User: The target is the bacterial flagellar protein FlgN: MKSVRGEFVRKLGCLRLELQHLEESLRTNNLSGIEDQSRSIQDLLLDLVKQQRKLTRAEQLSLRPRFASLREDALHSLEVARRILDDSLEAMLVLVKSVQETSGYGRDAQGTSIMVDRKA
The starting binder is: MKSKISVSVLVSDLVRLYRLIKRSDGSPFLRKKLFKIYDLLKKFFNRFLDRIRKGKKILEPYFDDDDDDEELDRLVREVE

This is the structural model for those sequences.
């Protein structure tokens, strides 16, 4: 309990390490790493936000710049990961549609299974 | 690195099969294999995307901390 600050700082270190791993996975197209590190980062962010509330006001002020900086970096990297995954899925759909056109069309060209959502 | 080959290999296989089919009027077998690999990758990628979206959605109330950060800044000045 007295180590709430210590645990928060430790988890900030964990978040930084996972960010470095995610950035490497993004650079090397390690899709399994992207999934694993993105999940770990999201879990760490949520945990850190909850633990921040257990800190004293003085501790919050002292640590806020570090947490805010890492949080922004993590959100940015997660958005990059999302964009890469979206782009990859769309590129693969284009390839598949091209093959379907040369073998026949209609039934197999139903990209609507993914594009039902208006956001993507 | 060394063992995460299933997804990356599937992407590579998809691209290779696509190139083979385009170059040489690919057989129904090759096309069927391509579609199967795509279906697996689509499910895998959709799981990734869903996890990212759910995480952002869960964290979103805490990201409105921009207002909370301003509130904290005011509180900091009062404490100082």
């Amino acid at each position: 309990m007295k180590s709430v600050r210590g645990e928060f700082v430790r988890k900030l270190g964990c978040l930084r390490l996972e960010l470095q791993h995610l950035e490497e996975s993004l650079r090397t197209n390690n899709l399994s790493g992207i999934e694993d590190q993105s999940r770990s980062i999201q879990d760490l962010l949520l945990d850190l936000v909850k633990q921040q509330r257990k800190l004293t006001r003085a501790e919050q002020l002292s640590l806020r710049p570090r947490f805010a900086s890492l949080r922004e970096d993590a959100l940015h990297s997660l958005e990059v990961a999302r964009r890469i995954l979206d782009d990859s899925l769309e590129a693969m759909l284009v390839l598949v549609k091209s093959v379907q056109e040369t073998s026949g069309y209609g039934r197999d060209a139903q990209g609507t299974s993914i594009m039902v959502d208006r956001k993507a | 690195m060394k063992s995460k080959i299933s997804v990356s290999v599937l992407v590579s296989d998809l691209v290779r099969l696509y190139r083979l089919i385009k170059r040489s009027d690919g057989s129904p077998f090759l096309r069927k294999k391509l579609f199967k690999i795509y279906d697996l990758l689509k499910k895998f990628f959709n799981r990734f995307l869903d996890r990212i979206r759910k995480g952002k959605k869960i964290l979103e109330p805490y990201f409105d901390d921009d207002d909370d950060d301003e509130e904290l800044d005011r509180l900091v000045r009062e404490v100082e």

Reply: All structures and binding outcomes here are predictions, with no experimental measurements behind them.

User: Binder K4 has no steady contact, while Y18 rests on target L95 and V99. True or false: K4W+Y18M weakens predicted binding.

Reply: True, greatly. No reliable pose emerges, so contacts cannot explain the loss.

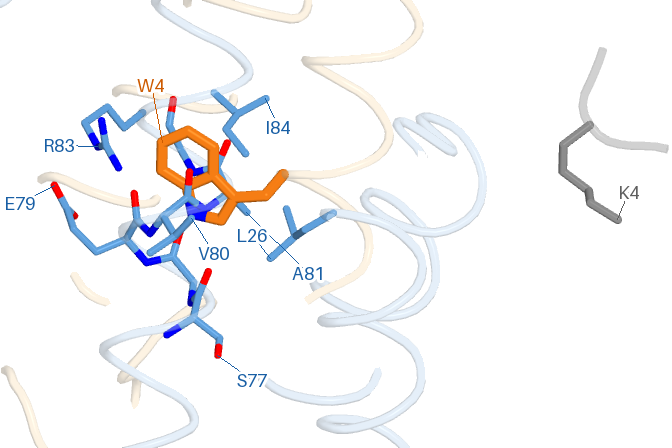
K4W near target L26 and E79, with old side chains gray, new ones orange and target residues blue. The close-ups each come from a single predicted structure, whose polar contacts are dashed; only those that persist from model to model count as bonds in the text.

User: Binder L14 touches target M92, and L49 touches target R82, L85 and D86. Where does L14V+L49F stand against the parent sequence?

Reply: About level in predicted binding. Both replacements keep those partners, suggesting some latitude in hydrophobic size. Neither is kept.

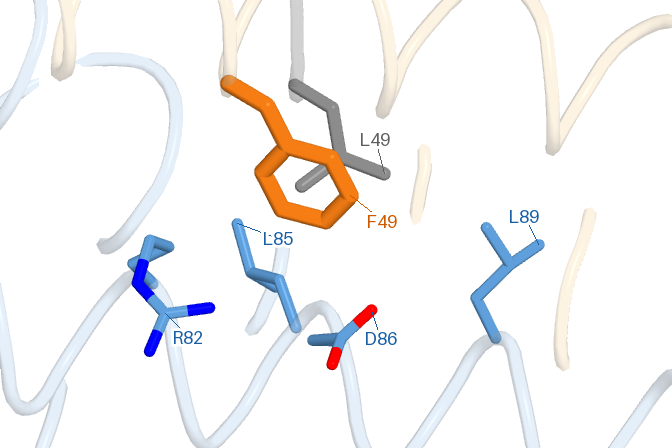
L49F beside target R82, L85 and D86.

User: Binder I5 has no steady partner, and Y62 lies against target V49. Does I5N+Y62L make the binder stickier?

Reply: Yes, it is predicted to be stickier, and becomes the parent sequence. N5 remains unengaged, while L62 meets target L48, V49, Q52 and F67 and forms a backbone hydrogen bond to target R71. Leucine may fit this largely greasy patch better, though neither substitution is tested alone.

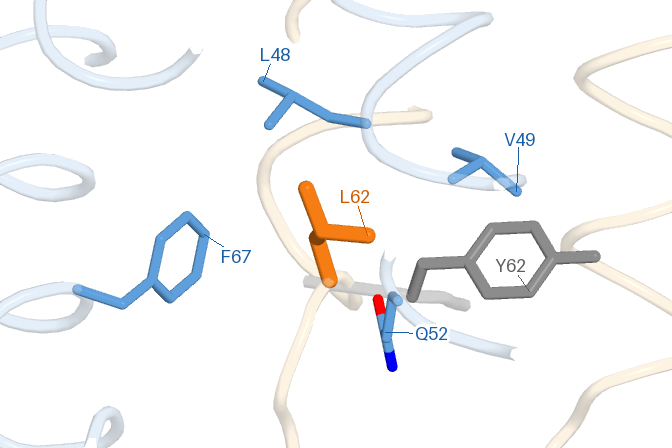
Y62L among target L48, V49, Q52 and F67.

User: Binder R51 bonds with target E35 and S38, near R39; binder L59 contacts target L45, F67, R71, A74 and L75. Does R51E+L59R strengthen or weaken the complex?

Reply: It weakens the modelled complex severely, leaving no dependable pose. Glutamate could repel target E35, and arginine would bring charge into a mostly hydrophobic site.

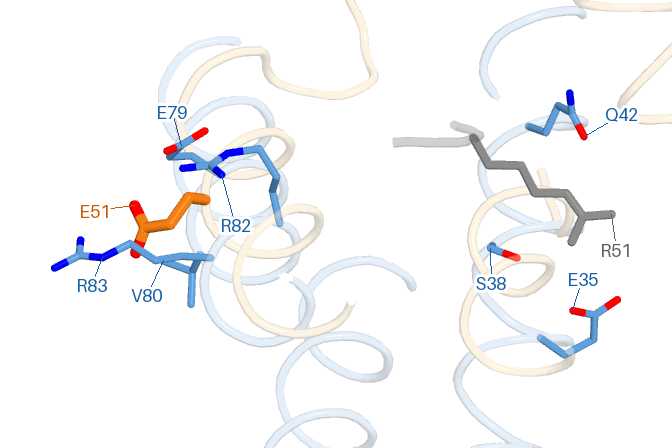
R51E near target E35, S38 and Q42.

User: Binder R31 touches target V99, and F35 covers target V96, V99 and Q100. Would you expect R31L+F35Y to loosen the hold?

Reply: Yes, the predicted hold loosens sharply. L31 reaches target V99, Q100 and Y105, while Y35 hydrogen-bonds to target Q100 but leaves V99. These contacts do not clearly explain the drop.

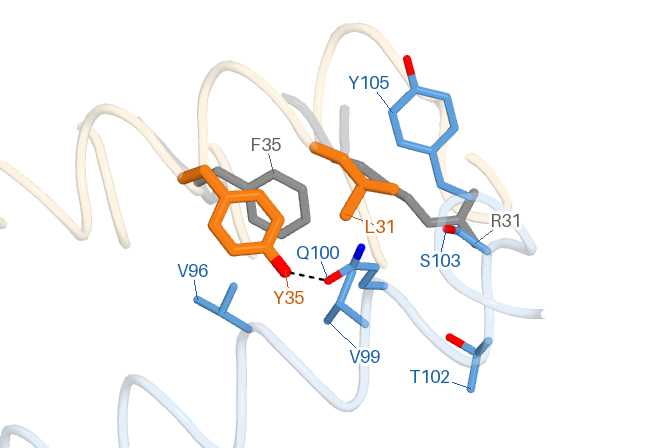
R31L+F35Y beside target V96, V99, Q100 and Y105.

User: Binder K4 now touches target S32, and L14 meets target M92. True or false: K4R+L14A weakens binding.

Reply: True, by a wide predicted margin. R4 has no steady partner and A14 only grazes target M92. Alanine may be too short where valine suffices.

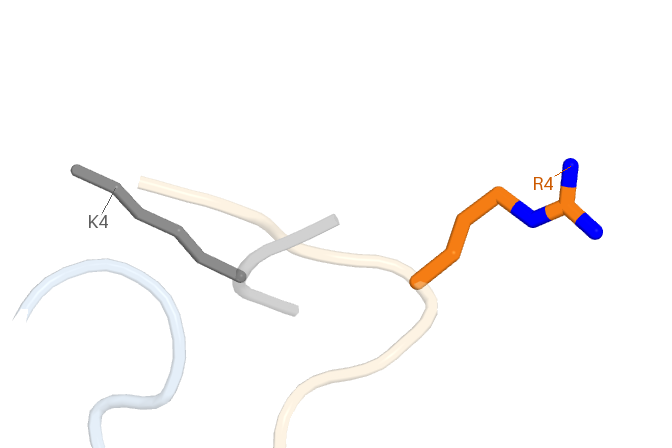
K4R, with no target residue close enough to draw.

User: Binder L59 sits in the patch around target L45 and L75, while E80 has no steady contact. Where does L59G+E80A stand?

Reply: Far behind the parent sequence in predicted binding, with no trustworthy pose. Glycine removes the packing side chain and may destabilize the helix.

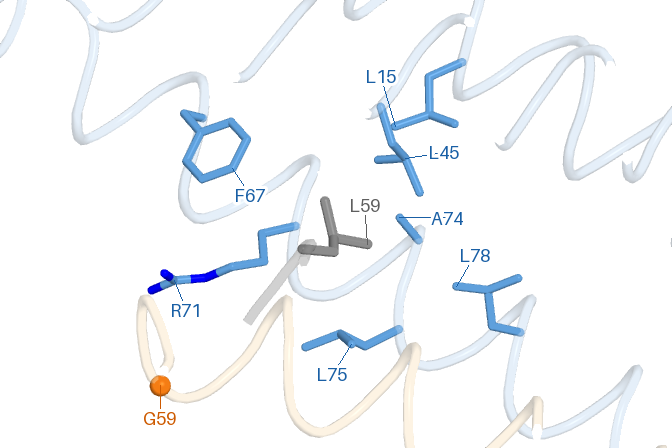
L59G near target L45, F67, A74 and L75.

User: Binder F48 touches target I34 and L85; L49 touches target R82, L85 and D86. Is F48E+L49Y stickier?

Reply: No, it is predicted to be less sticky. E48 hydrogen-bonds to target S38 but sits near the like-charged E35, and Y49 retains only target R82. Both leave target L85, probably sacrificing useful hydrophobic packing.

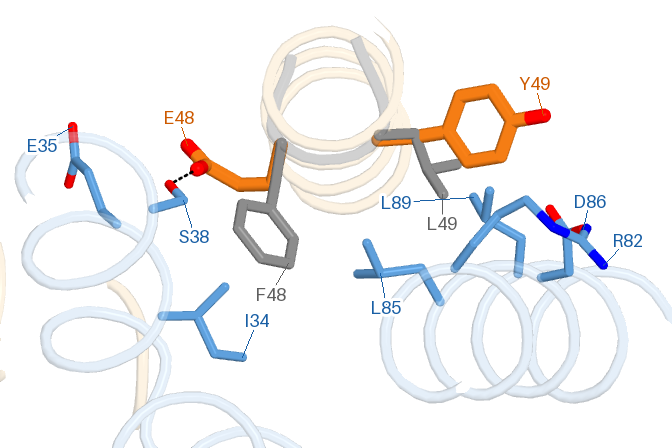
F48E+L49Y near target I34, E35, R82 and L85.

User: With binder K4 on target S32 and Y18 on target L95 and V99, does K4L+Y18I strengthen or weaken the complex?

Reply: It weakens it in the prediction. L4 touches target S32 and E35, and I18 keeps tyrosine's partners. Binder L34 and F35 lose target V96 and V99 respectively, so nearby packing may suffer.

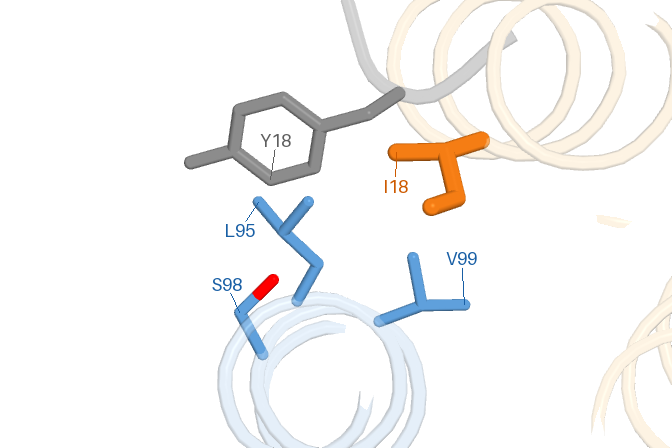
Y18I beside target L95, S98 and V99.

User: Binder L34 touches target V96 and V99, and F44 touches target L31. Would you expect L34F+F44R to loosen the hold?

Reply: No, the predicted hold tightens greatly, making this design the parent sequence. F34 adds target L95, while R44 hardly reaches target L31. Binder S6 and V7 also gain target I84. The larger ring plausibly fills the hydrophobic surface better, but its contribution cannot be separated from R44's.

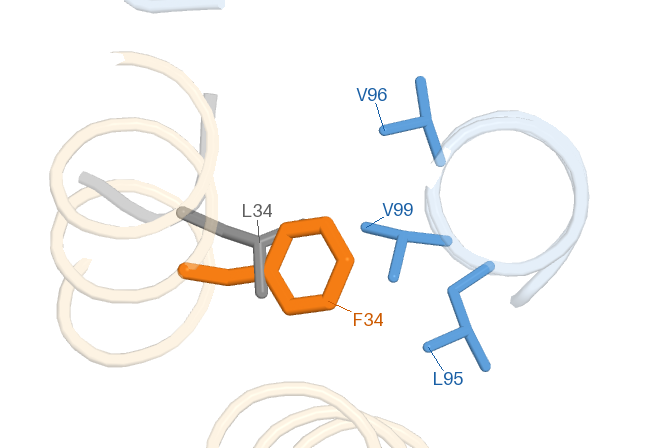
L34F against target L95, V96 and V99.

User: Binder S8 has no steady contact, and F35 rests on target V96 and V99. True or false: S8T+F35Y weakens binding.

Reply: True, predicted binding falls steeply. The binder docks differently, with T8 on target Q42 and Y35 on target L93. The contacts do not reveal which substitution drives the move.

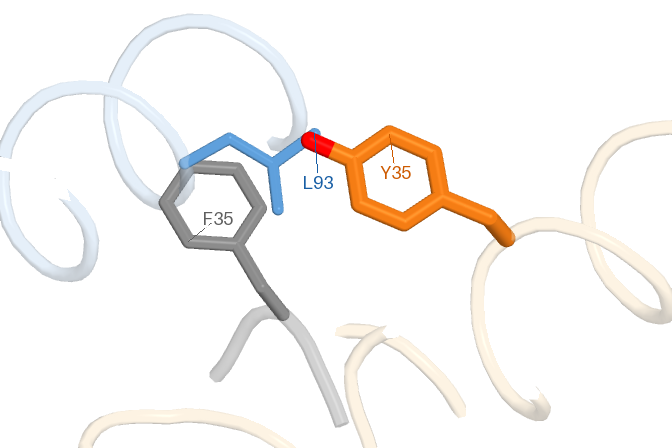
F35Y near target L93.

User: Binder V9 touches target T28 and N29, while F45 spans target L31, L85, S88, L89 and M92. Where does V9Y+F45L stand?

Reply: Far behind in predicted binding. Y9 has no steady partner, and L45 loses target L31 and L85. Leucine seems too small to bridge these target helices, though Y9 may also cost.

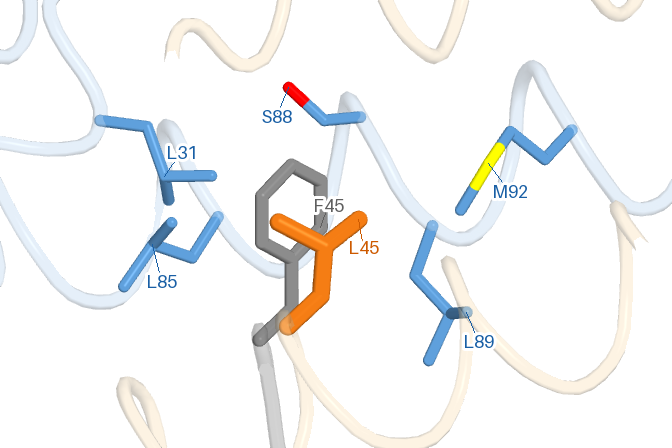
F45L among target L31, L85, S88, L89 and M92.

User: Binder F35 contacts target V96 and V99, and V76 contacts target L46 and V49. Is F35Y+V76M stickier?

Reply: No, about equally sticky by prediction, and it is not kept. Y35 retains target V99, while M76 has no steady contact. Tyrosine can evidently be tolerated, so the earlier losses cannot simply be blamed on F35Y.

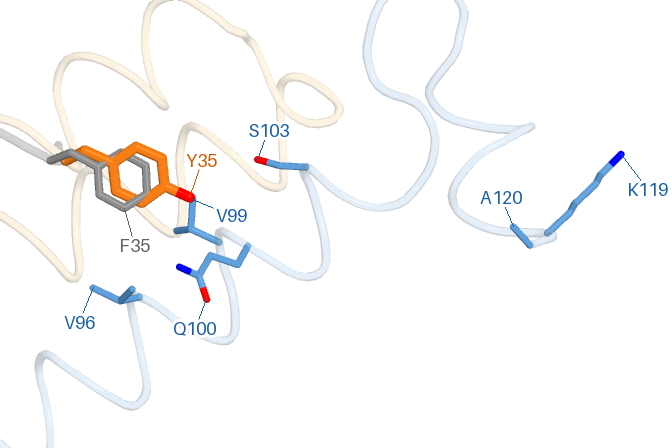
F35Y near target V96, V99 and Q100.

User: Binder K36 has no steady partner, and D73 forms a salt bridge with target R53. Does K36A+D73N strengthen or weaken the complex?

Reply: It weakens the computed complex greatly, and the pose changes. Neither new residue makes steady contact. Neutral asparagine cannot keep the salt bridge, which may help position the binder.

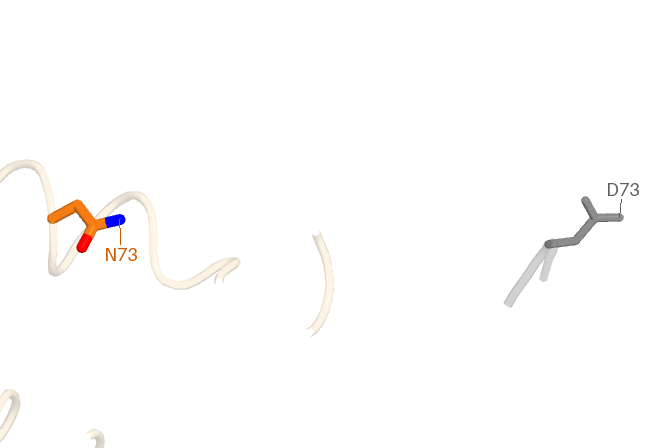
D73N, with no target residue close enough to draw.

User: Binder L14 touches target M92; K56 lies along target L75 and L78 and pairs with E79. Would you expect L14K+K56R to loosen the hold?

Reply: Yes, the predicted hold is much looser. K14 trades target M92 for A91, and R56 keeps only the salt bridge. A charge probably suits the hydrophobic site at binder position 14 poorly.

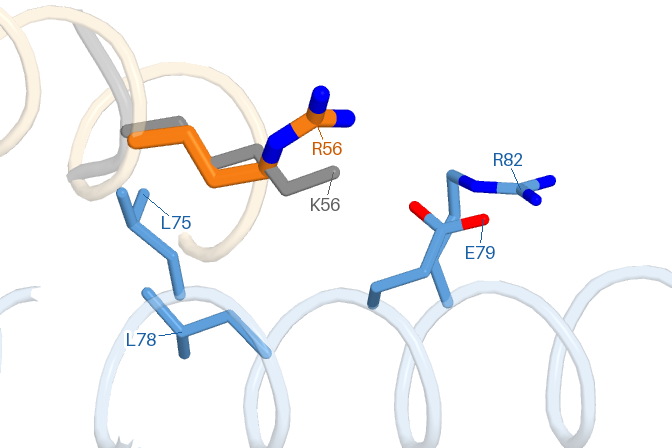
K56R near target L75, L78, E79 and R82.

User: Binder L41 touches target M92, and L62 touches target L48, V49 and Q52. True or false: L41G+L62Y weakens binding.

Reply: True, predicted binding drops heavily and the pose shifts. G41 scarcely reaches target M92, while Y62 meets target V49 and R53. Lost packing, a floppier helix and the restored tyrosine could each contribute.

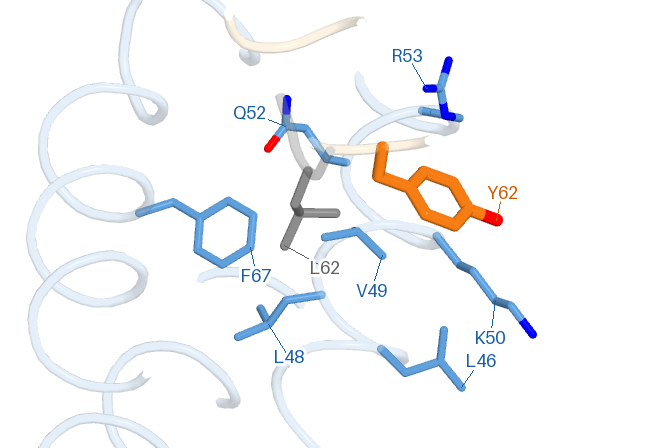
L62Y near target L48, V49, Q52 and R53.

User: Binder R47 pairs with target E35; K56 pairs with target E79 and touches L75 and L78. Where does R47K+K56R stand?

Reply: Roughly level in predicted binding, so the parent sequence stays. Both salt bridges survive, and R56 still touches target L75 and L78. Either positive side chain seems adequate, pointing to L14K as the likelier cause of the loss with L14K+K56R.

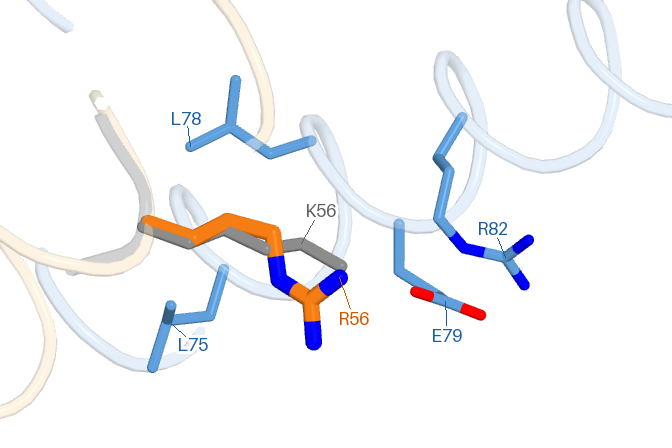
K56R beside target L75, L78, E79 and R82.

User: Which design is best overall?

Reply: The one carrying I5N+L34F+F44R+Y62L, predicted to bind far better than the start: MKSKNSVSVLVSDLVRLYRLIKRSDGSPFLRKKFFKIYDLLKKRFNRFLDRIRKGKKILEPLFDDDDDDEELDRLVREVE

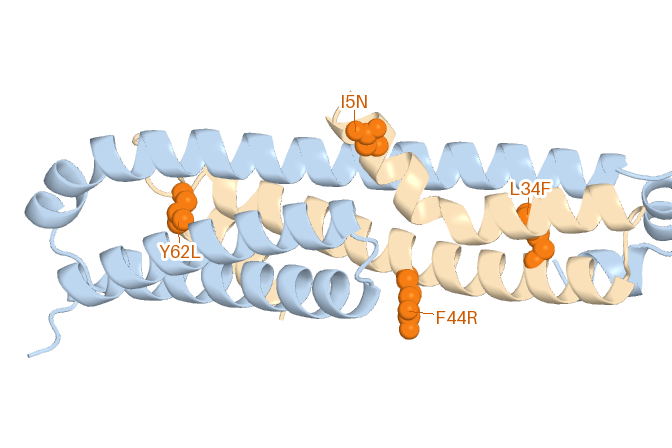
The final complex, with the target pale blue, the binder pale orange and changed side chains as orange spheres.

User: What does this target want from a binder?

Reply: The predictions favor broad hydrophobic coverage of the target helix running from L85 to V99. That means aromatic residues at binder positions 18, 34, 35, 45 and 48, leucine at 41, leucine or valine at 14, and leucine or phenylalanine at 49. Further along the binder, they favor leucines at 59 and 62, against the target patch around L45, L48 and V49.

They also favor complementary charges: positive residues at binder positions 47 and 51 for target E35 and at 56 for target E79, and aspartate at 73 for target R53. They disfavor glycine, alanine or charge at the hydrophobic anchors, and acidic residues facing target E35. Because the substitutions come in pairs, each single-position preference remains an inference.